Engineer: The target is a ClpA/ClpB-like protein from Dinghuibacter, possibly one domain of it: MPNPFSARAKEVLSFASEEAIRLDDHTLDTEHLLLGLIRQGNNYALTSFRHAHIDLDKLWKEAESASLLRGHSRRKPDLRLPLSRTATKVLERAEREARSLQSALIEPEHLVLALLRHKRNRAARILEQFSLGYEEFLRNLR

The starting minibinder is: MSERERELVRRFEEVMRRVRSNEEAYAELRRFYAIAREEGLVGEEALRELRAYLVIAQARLNAQQ

Predicted structure:
Amino acid sequence: MPNPFSARAKEVLSFASEEAIRLDDHTLDTEHLLLGLIRQGNNYALTSFRHAHIDLDKLWKEAESASLLRGHSRRKPDLRLPLSRTATKVLERAEREARSLQSALIEPEHLVLALLRHKRNRAARILEQFSLGYEEFLRNLR
Amino acid sequence: MSERERELVRRFEEVMRRVRSNEEAYAELRRFYAIAREEGLVGEEALRELRAYLVIAQARLNAQQ
Repeated sequence: MPNPFSARAKEVLSFASEEAIRLDDHTLDTEHLLLGLIRQGNNYALTSFRHAHIDLDKLWKEAESASLLRGHSRRKPDLRLPLSRTATKVLERAEREARSLQSALIEPEHLVLALLRHKRNRAARILEQFSLGYEEFLRNLR
Repeated sequence: MSERERELVRRFEEVMRRVRSNEEAYAELRRFYAIAREEGLVGEEALRELRAYLVIAQARLNAQQ
């Protein structure tokens, strides 16, 4: 049975969608999840980033740049903004991460664990530039 | 957030629990979101909640394909 998303995690998803639209992107992808996370502003994932000495302004700029470097969608923004295959897999993985930590809800930190579990997405590559990997992030959640 | 907005969020949460397929969930949420946005029925907080449900519903639909 799937875990429900917490209020904070839902805000991350909604802000991520807004950011993808603002950046005139064709898809909602993992870098937009990072933007949504930072924009939400009050979650344990960001607390962990601060403990790891990650500069959130620089992280924002890297995530924003990753979206812009893909080039703009030729379609006008619409409310259907499709999830990329990679972002879909991250959301599926987040449910499993929450379950493995015995959480009743999917929280923003479970989204980050999902991003870091498989380093084939742009958000994970950006976080790696800041020297943050799965095991370090998990330790910092305590 | 107004009582009307909280009620709208509760109703969308109820729809998510009652639908019988991911296709139905996604279709119902898209329809409710379009109405709420275009008719100006709810404020930004409620629209954010509905948008989050749309993302979640889309992810579930994508996952079964």

Analyst: All structures and outcomes here are computer predictions, with nothing measured in a lab.

Engineer: What does N62D do in the binder's third helix?

Analyst: It makes a far poorer predicted binder. N62 rests against the target's T88 and hydrogen-bonds to it, whereas the variant has no reliable placement on the target. Aspartate is similar in size, but it adds a charge and cannot donate a side-chain hydrogen bond, so the neutral amide probably matters.

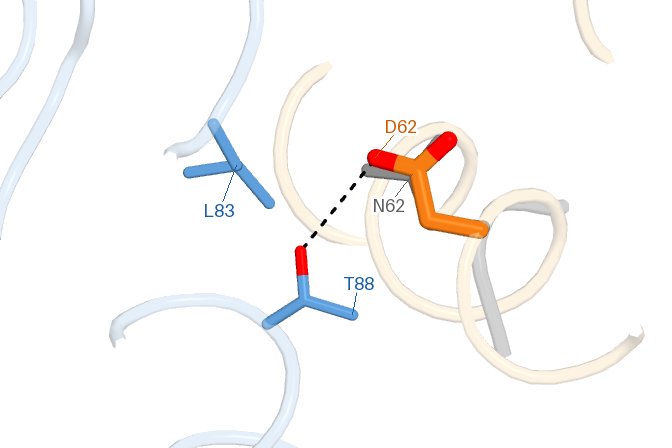
N62D near the target's L83 and T88, with the old side chain gray, the new one orange and target residues blue. Each close-up shows one of several predicted models, with close polar atoms joined by dashes; only those that persist from model to model count as bonds in the text.

Engineer: What about R48Y, Y53Q and V55W, along the same helix?

Analyst: That variant is a much poorer predicted binder. Originally, R48 lies against the target's S14 and F15, Y53 hydrogen-bonds to its K10, and V55 nestles among its L13, L28 and L83. Afterward, the binding position is uncertain. Tryptophan may overfill that leucine cluster, but three simultaneous mutations leave the cause open.

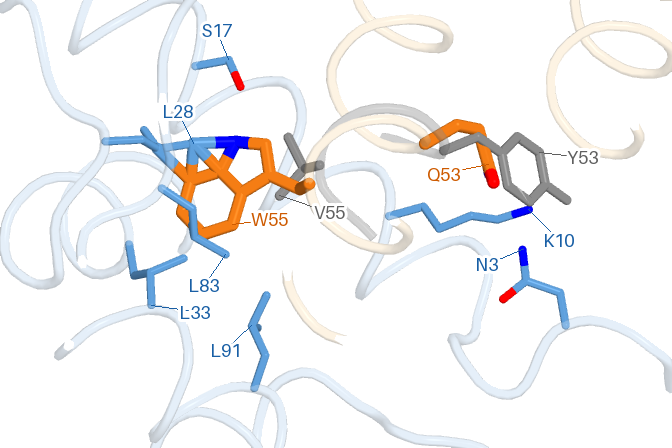
V55W and Y53Q, with target residues including K10, L28 and L83.

Engineer: And R37M, in the second helix?

Analyst: It is neither a better nor a poorer predicted binder, so the starting design stays. R37 only grazes the target's L79, and methionine finds no lasting partner. The binder's E49 also stops packing against the target's K10, at no evident cost.

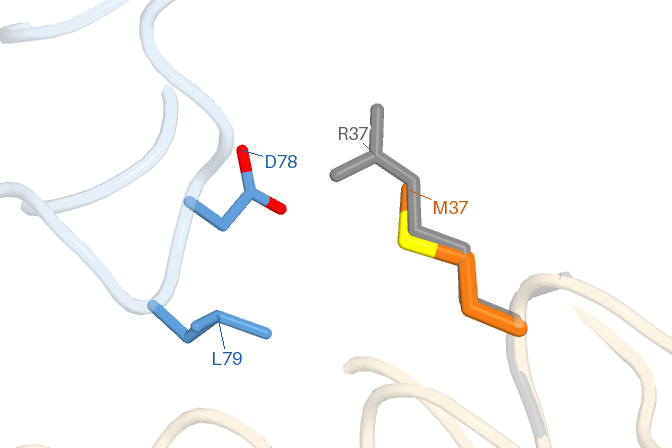
R37M beside the target's D78 and L79.

Engineer: Suppose R30M in the second helix comes with A46V in the third.

Analyst: The pair gives a better predicted binder and becomes the running best. R30 sits near another positive charge, the target's R80, while methionine packs against both R80 and its neighbor L79. Position 46 has no consistent target contact with either side chain. Relief of charge repulsion is a tempting explanation, but this variant cannot separate the two mutations.

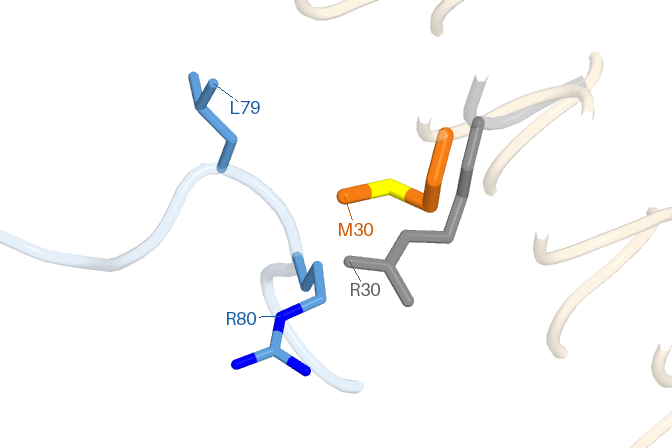
R30M next to the target's L79 and R80.

Engineer: On that design, how do Y26W in the second helix and V55A in the third fare?

Analyst: The result is a far poorer predicted binder. Y26 only brushes the target's R80, while V55 sits among its three leucines, and the variant has no dependable pose. Alanine could leave a hydrophobic gap there, although the tryptophan may contribute.

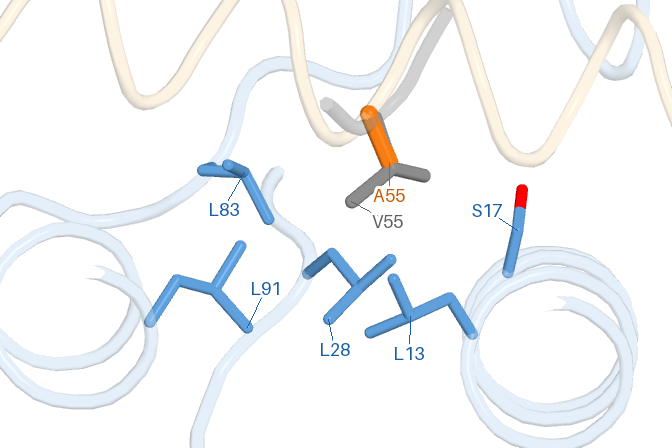
V55A among target residues including L13, L28 and L83.

Engineer: Next, A34Y in the second helix with A52D in the third?

Analyst: Again we get a much poorer predicted binder. A34 hardly reaches the target's L79, and A52 lies against its K10. The new complex is too uncertain to read. Aspartate might seem a natural partner for lysine, but it may lack room and it favors helices less than alanine does. The bulky tyrosine is also a suspect.

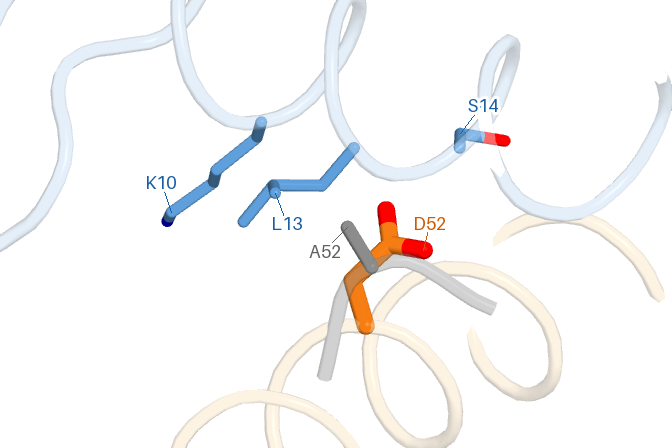
A52D near the target's K10, L13 and S14.

Engineer: What happens with M30R, which restores the original arginine?

Analyst: This is a far better predicted binder and the new running best. Methionine's packing on the target's L79 and R80 goes, and the like-charge pairing returns. Elsewhere, the binder's E23 gains a salt bridge to R80, its Y26 hydrogen-bonds to the target's L81 backbone, and its R48 pairs with the target's E18, while a few other contacts drop away.

Only A46V now differs from the start, so that mutation accounts for the net gain. Its effect is presumably indirect, perhaps through helix packing, since target contacts at position 46 do not explain it.

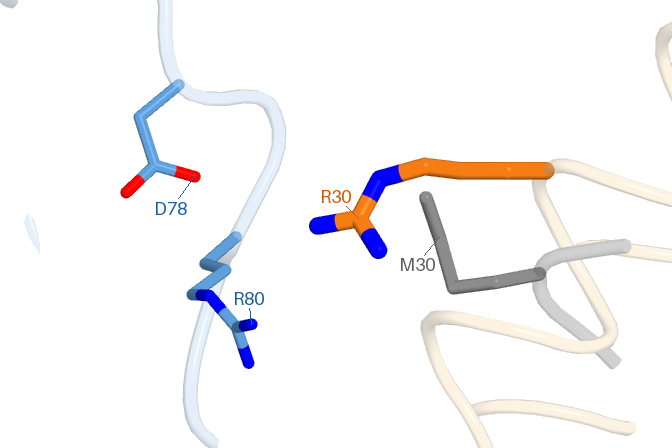
M30R near the target's D78 and R80, with the old binder laid onto the new pose.

Engineer: How about E23D in the second helix, plus I56G and A59L in the third?

Analyst: Together they make a far poorer predicted binder. Beforehand, E23 pairs with the target's R80, I56 covers its F5 and L13, and A59 meets its L91. No convincing pose remains. Glycine removes a hydrophobic side chain and tends to loosen helices, and leucine may crowd L91, but neither effect is isolated.

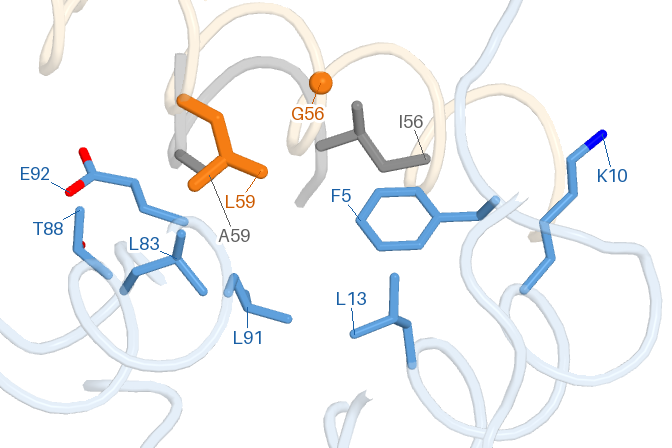
A59L and I56G, with target residues including F5, L13 and L91.

Engineer: And I56K alone?

Analyst: That single mutation yields a far poorer predicted binder. Isoleucine's contact with the target's F5 and L13 gives way to an unresolved binding position. Lysine would bring a charge onto a greasy patch, near the target's own positive K10, which plausibly explains the loss.

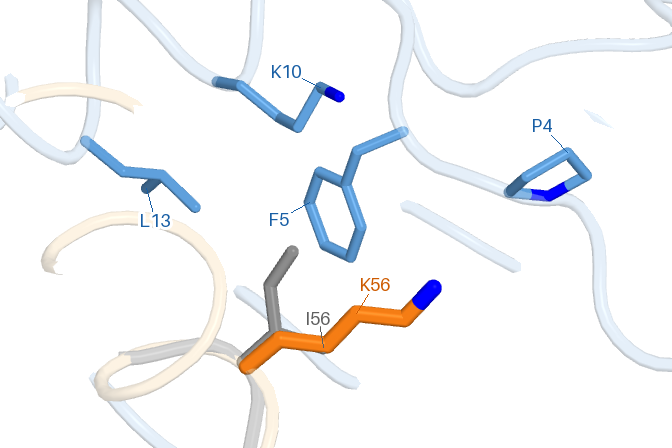
I56K near the target's F5, K10 and L13, with the variant laid onto the earlier design's pose.

Engineer: What comes of Y26W with A52Q and, near the end of the third helix, A63L?

Analyst: A much poorer predicted binder, although it still docks. Tryptophan keeps tyrosine's packing on the target's R80 and touches its L81, but loses the backbone hydrogen bond. Q52 still meets the target's K10, and L63 reaches its T88 as well as E92. Meanwhile, the binder's E49 loses its salt bridge to K10. Glutamine may disturb that pairing, though the blame cannot be assigned.

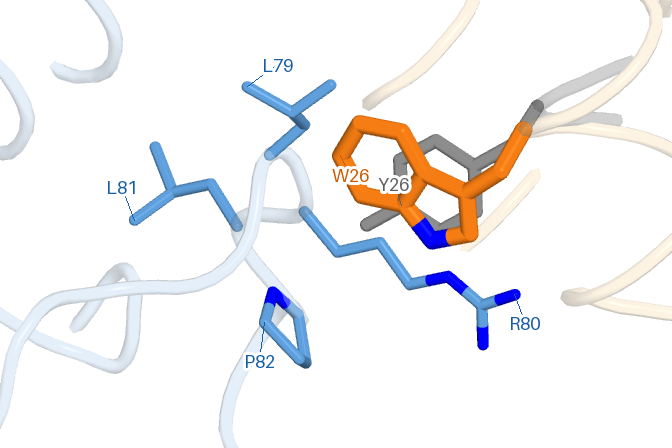
Y26W alongside the target's L79, R80, L81 and P82.

Engineer: Take E23A, Y26F and R48A together.

Analyst: They produce a far poorer predicted binder. A23 and F26 make no sustained target contact, so the salt bridge to R80 and the hydrogen bond to L81 both vanish. A48 has a backbone hydrogen bond to the target's S14, but gives up arginine's packing and its bridge to E18. Removing several polar groups at once probably costs more than small gains elsewhere repay.

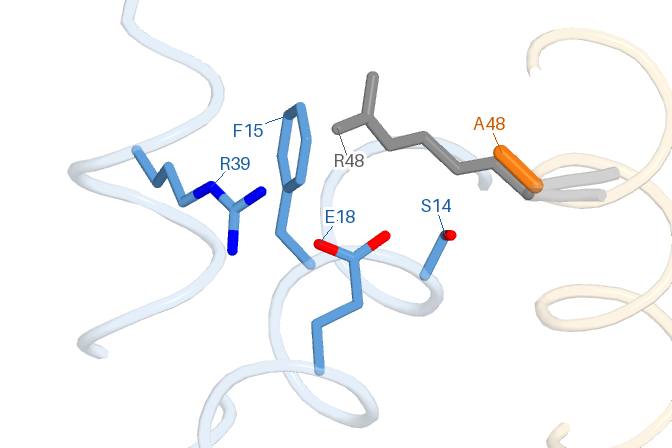
R48A near the target's S14, F15, E18 and R39.

Engineer: And R48M with A63R?

Analyst: This variant is a poorer predicted binder. M48 touches the target's E11 and hydrogen-bonds through its backbone to S14, but loses the E18 bridge. R63 adds salt bridges to the target's E92 and E95. However, the binder's E23 and Y26 let go of the target's R80–L81 loop. That distant loss may outweigh the new charge pairs.

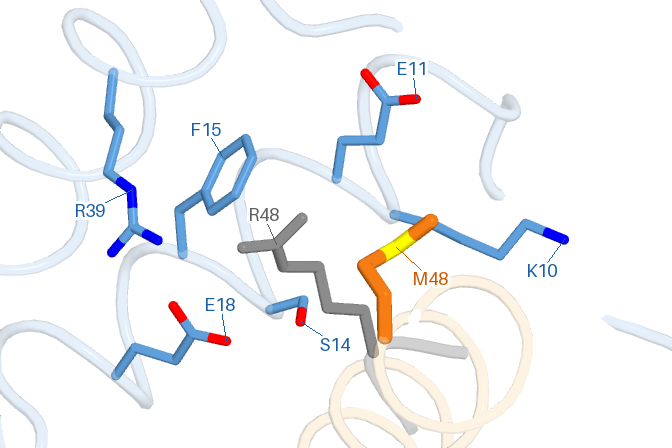
R48M among target residues including E11, S14 and E18.

Engineer: What do Y26L and V55I do?

Analyst: They leave a far poorer predicted binder. I55 touches the same three target leucines as valine, but L26 loses tyrosine's hold on the loop. The binder's E23 also loses its salt bridge, and its Q58 and N62 lose hydrogen bonds to the loop's backbone. Leucine may be too short to reach, or the extra bulk of isoleucine may shift the helix.

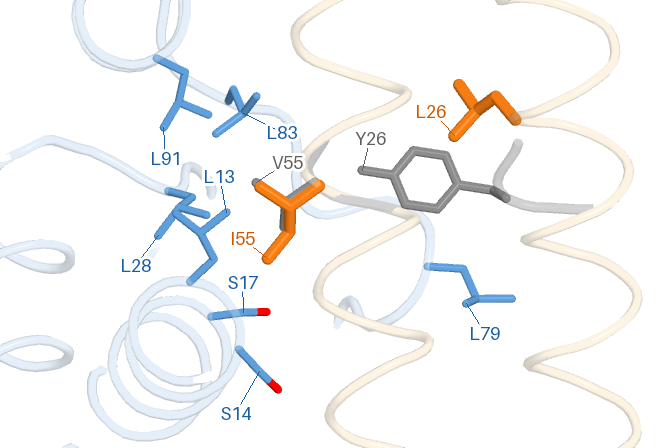
V55I and Y26L, with target residues including L13, L28, L79 and L83.

Engineer: How does the second helix take E23D, L29S and Y33H?

Analyst: The trio makes a better predicted binder and takes over as the running best. The shorter D23 retains the salt bridge to the target's R80, while positions 29 and 33 have no regular target contact before or after. The binder's Q58 moves its hydrogen bond from the target's L81 backbone to L83, R48 regains its backbone bond to the target's S14, and R51 packs against the target's E18. This suggests a subtle repositioning, with no single mutation earning the credit.

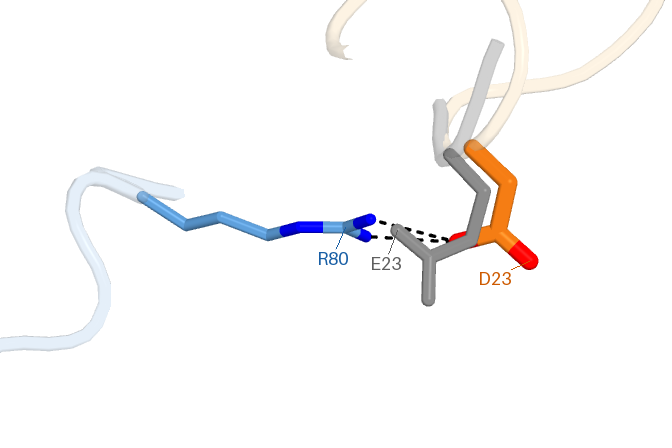
E23D beside the target's R80.

Engineer: From there, what about R48L?

Analyst: As a predicted binder it is about level, and the running best stays. Leucine preserves the packing on the target's S14 and F15 and the backbone hydrogen bond, and also touches its E11. Arginine's charge seems dispensable in this design, perhaps because its hydrocarbon stem does the useful work.

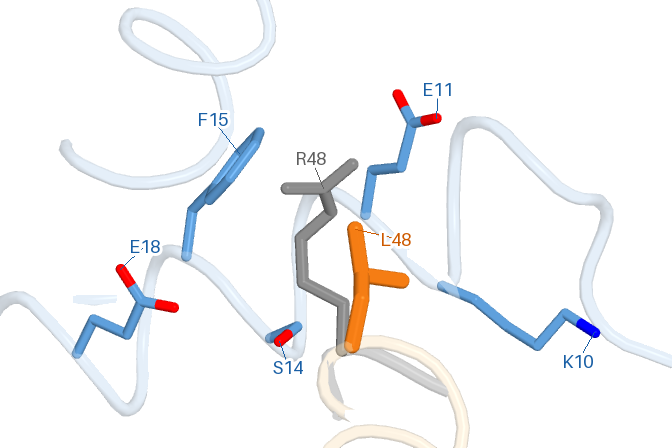
R48L near target residues including E11, S14 and F15.

Engineer: And A52K with I56M?

Analyst: The combination is a much poorer predicted binder. A52 lies against the target's K10 and I56 against its F5 and L13, but the variant finds no trustworthy fit. Lysine could crowd and repel K10, and flexible methionine may fill the patch less well than branched isoleucine. Either could be responsible.

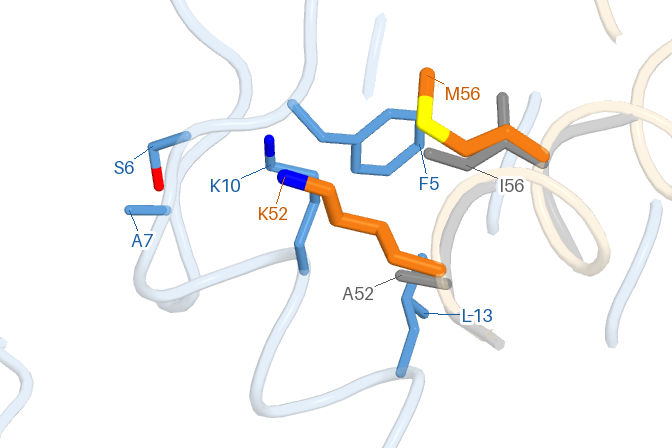
A52K and I56M near the target's F5, K10 and L13, with the variant laid onto the earlier design's pose.

Engineer: What does Y26W do by itself?

Analyst: It gives a comparable predicted binder and is not carried forward. Tryptophan stays against the target's R80 and replaces the hydrogen bond to L81 with packing, apparently an even trade. That points to the accompanying mutations in the earlier Y26W variants, although those were built on different backgrounds.

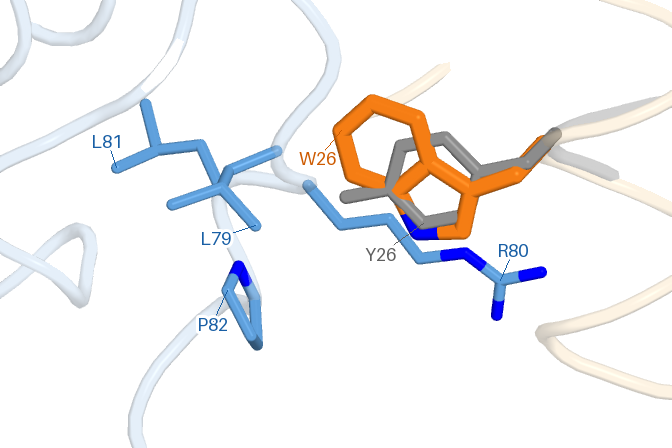
Y26W beside the target's L79, R80, L81 and P82.

Engineer: What about A52V with Q58R in the third helix?

Analyst: Those give a far poorer predicted binder. A52 meets the target's K10, and Q58 both packs against its L83 and hydrogen-bonds to that residue's backbone. The variant cannot be placed with confidence. Branched valine may crowd K10, or arginine may fail to reproduce the amide's bonding geometry.

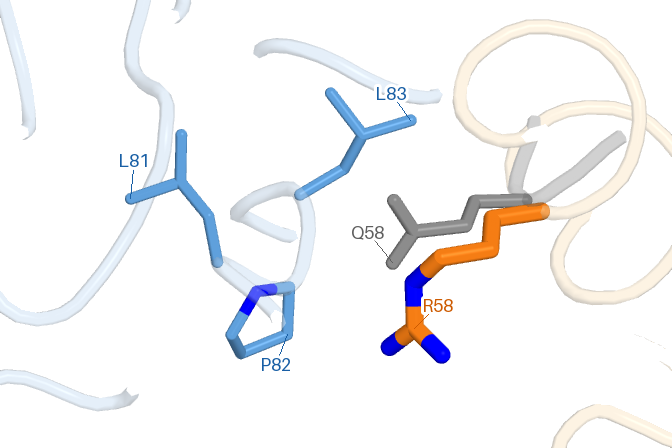
Q58R near the target's L81, P82 and L83.

Engineer: Which design comes out best overall?

Analyst: The one carrying E23D, L29S, Y33H and A46V. It is a far better predicted binder than the start, with a confidently modelled interface: MSERERELVRRFEEVMRRVRSNDEAYAESRRFHAIAREEGLVGEEVLRELRAYLVIAQARLNAQQ

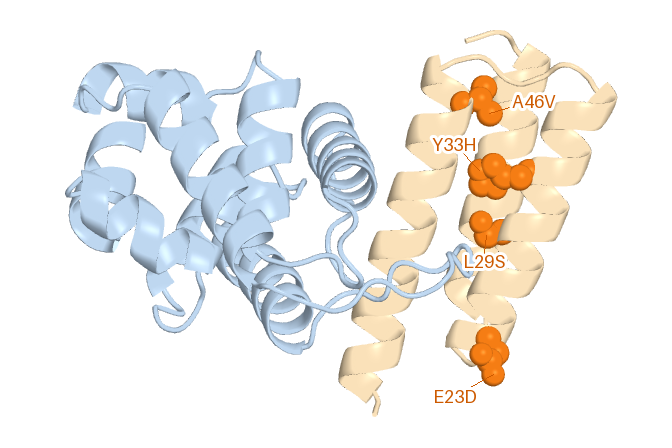
The final complex, with the target pale blue, the binder pale orange and side chains that differ from the start as orange spheres.

Engineer: So what does this target want from a binder?

Analyst: The predictions favor a hydrophobic center on the binder's third helix: V55 against the target's L13, L28 and L83, I56 against F5 and L13, and A59 against L91. They also favor a small A52 beside the target's K10, with the binder's E49 and Y53 supplying polar partners. Neutral amides at binder positions 58 and 62 suit the target's L83 backbone and T88.

On the second helix, the favored arrangement is an acid at 23 and tyrosine or tryptophan at 26, holding the target's R80–L81 loop. Arginine beats methionine at 30 despite the nearby positive charge, and valine helps at 46 without a steady target contact. Position 48 accepts arginine or leucine.

The clearest things to avoid are lysine at 56 and aspartate at 62. The predictions also discourage resizing 52, 55, 56 or 59, replacing Q58, or giving up the loop contacts for salt bridges elsewhere, though that evidence comes from combined mutations.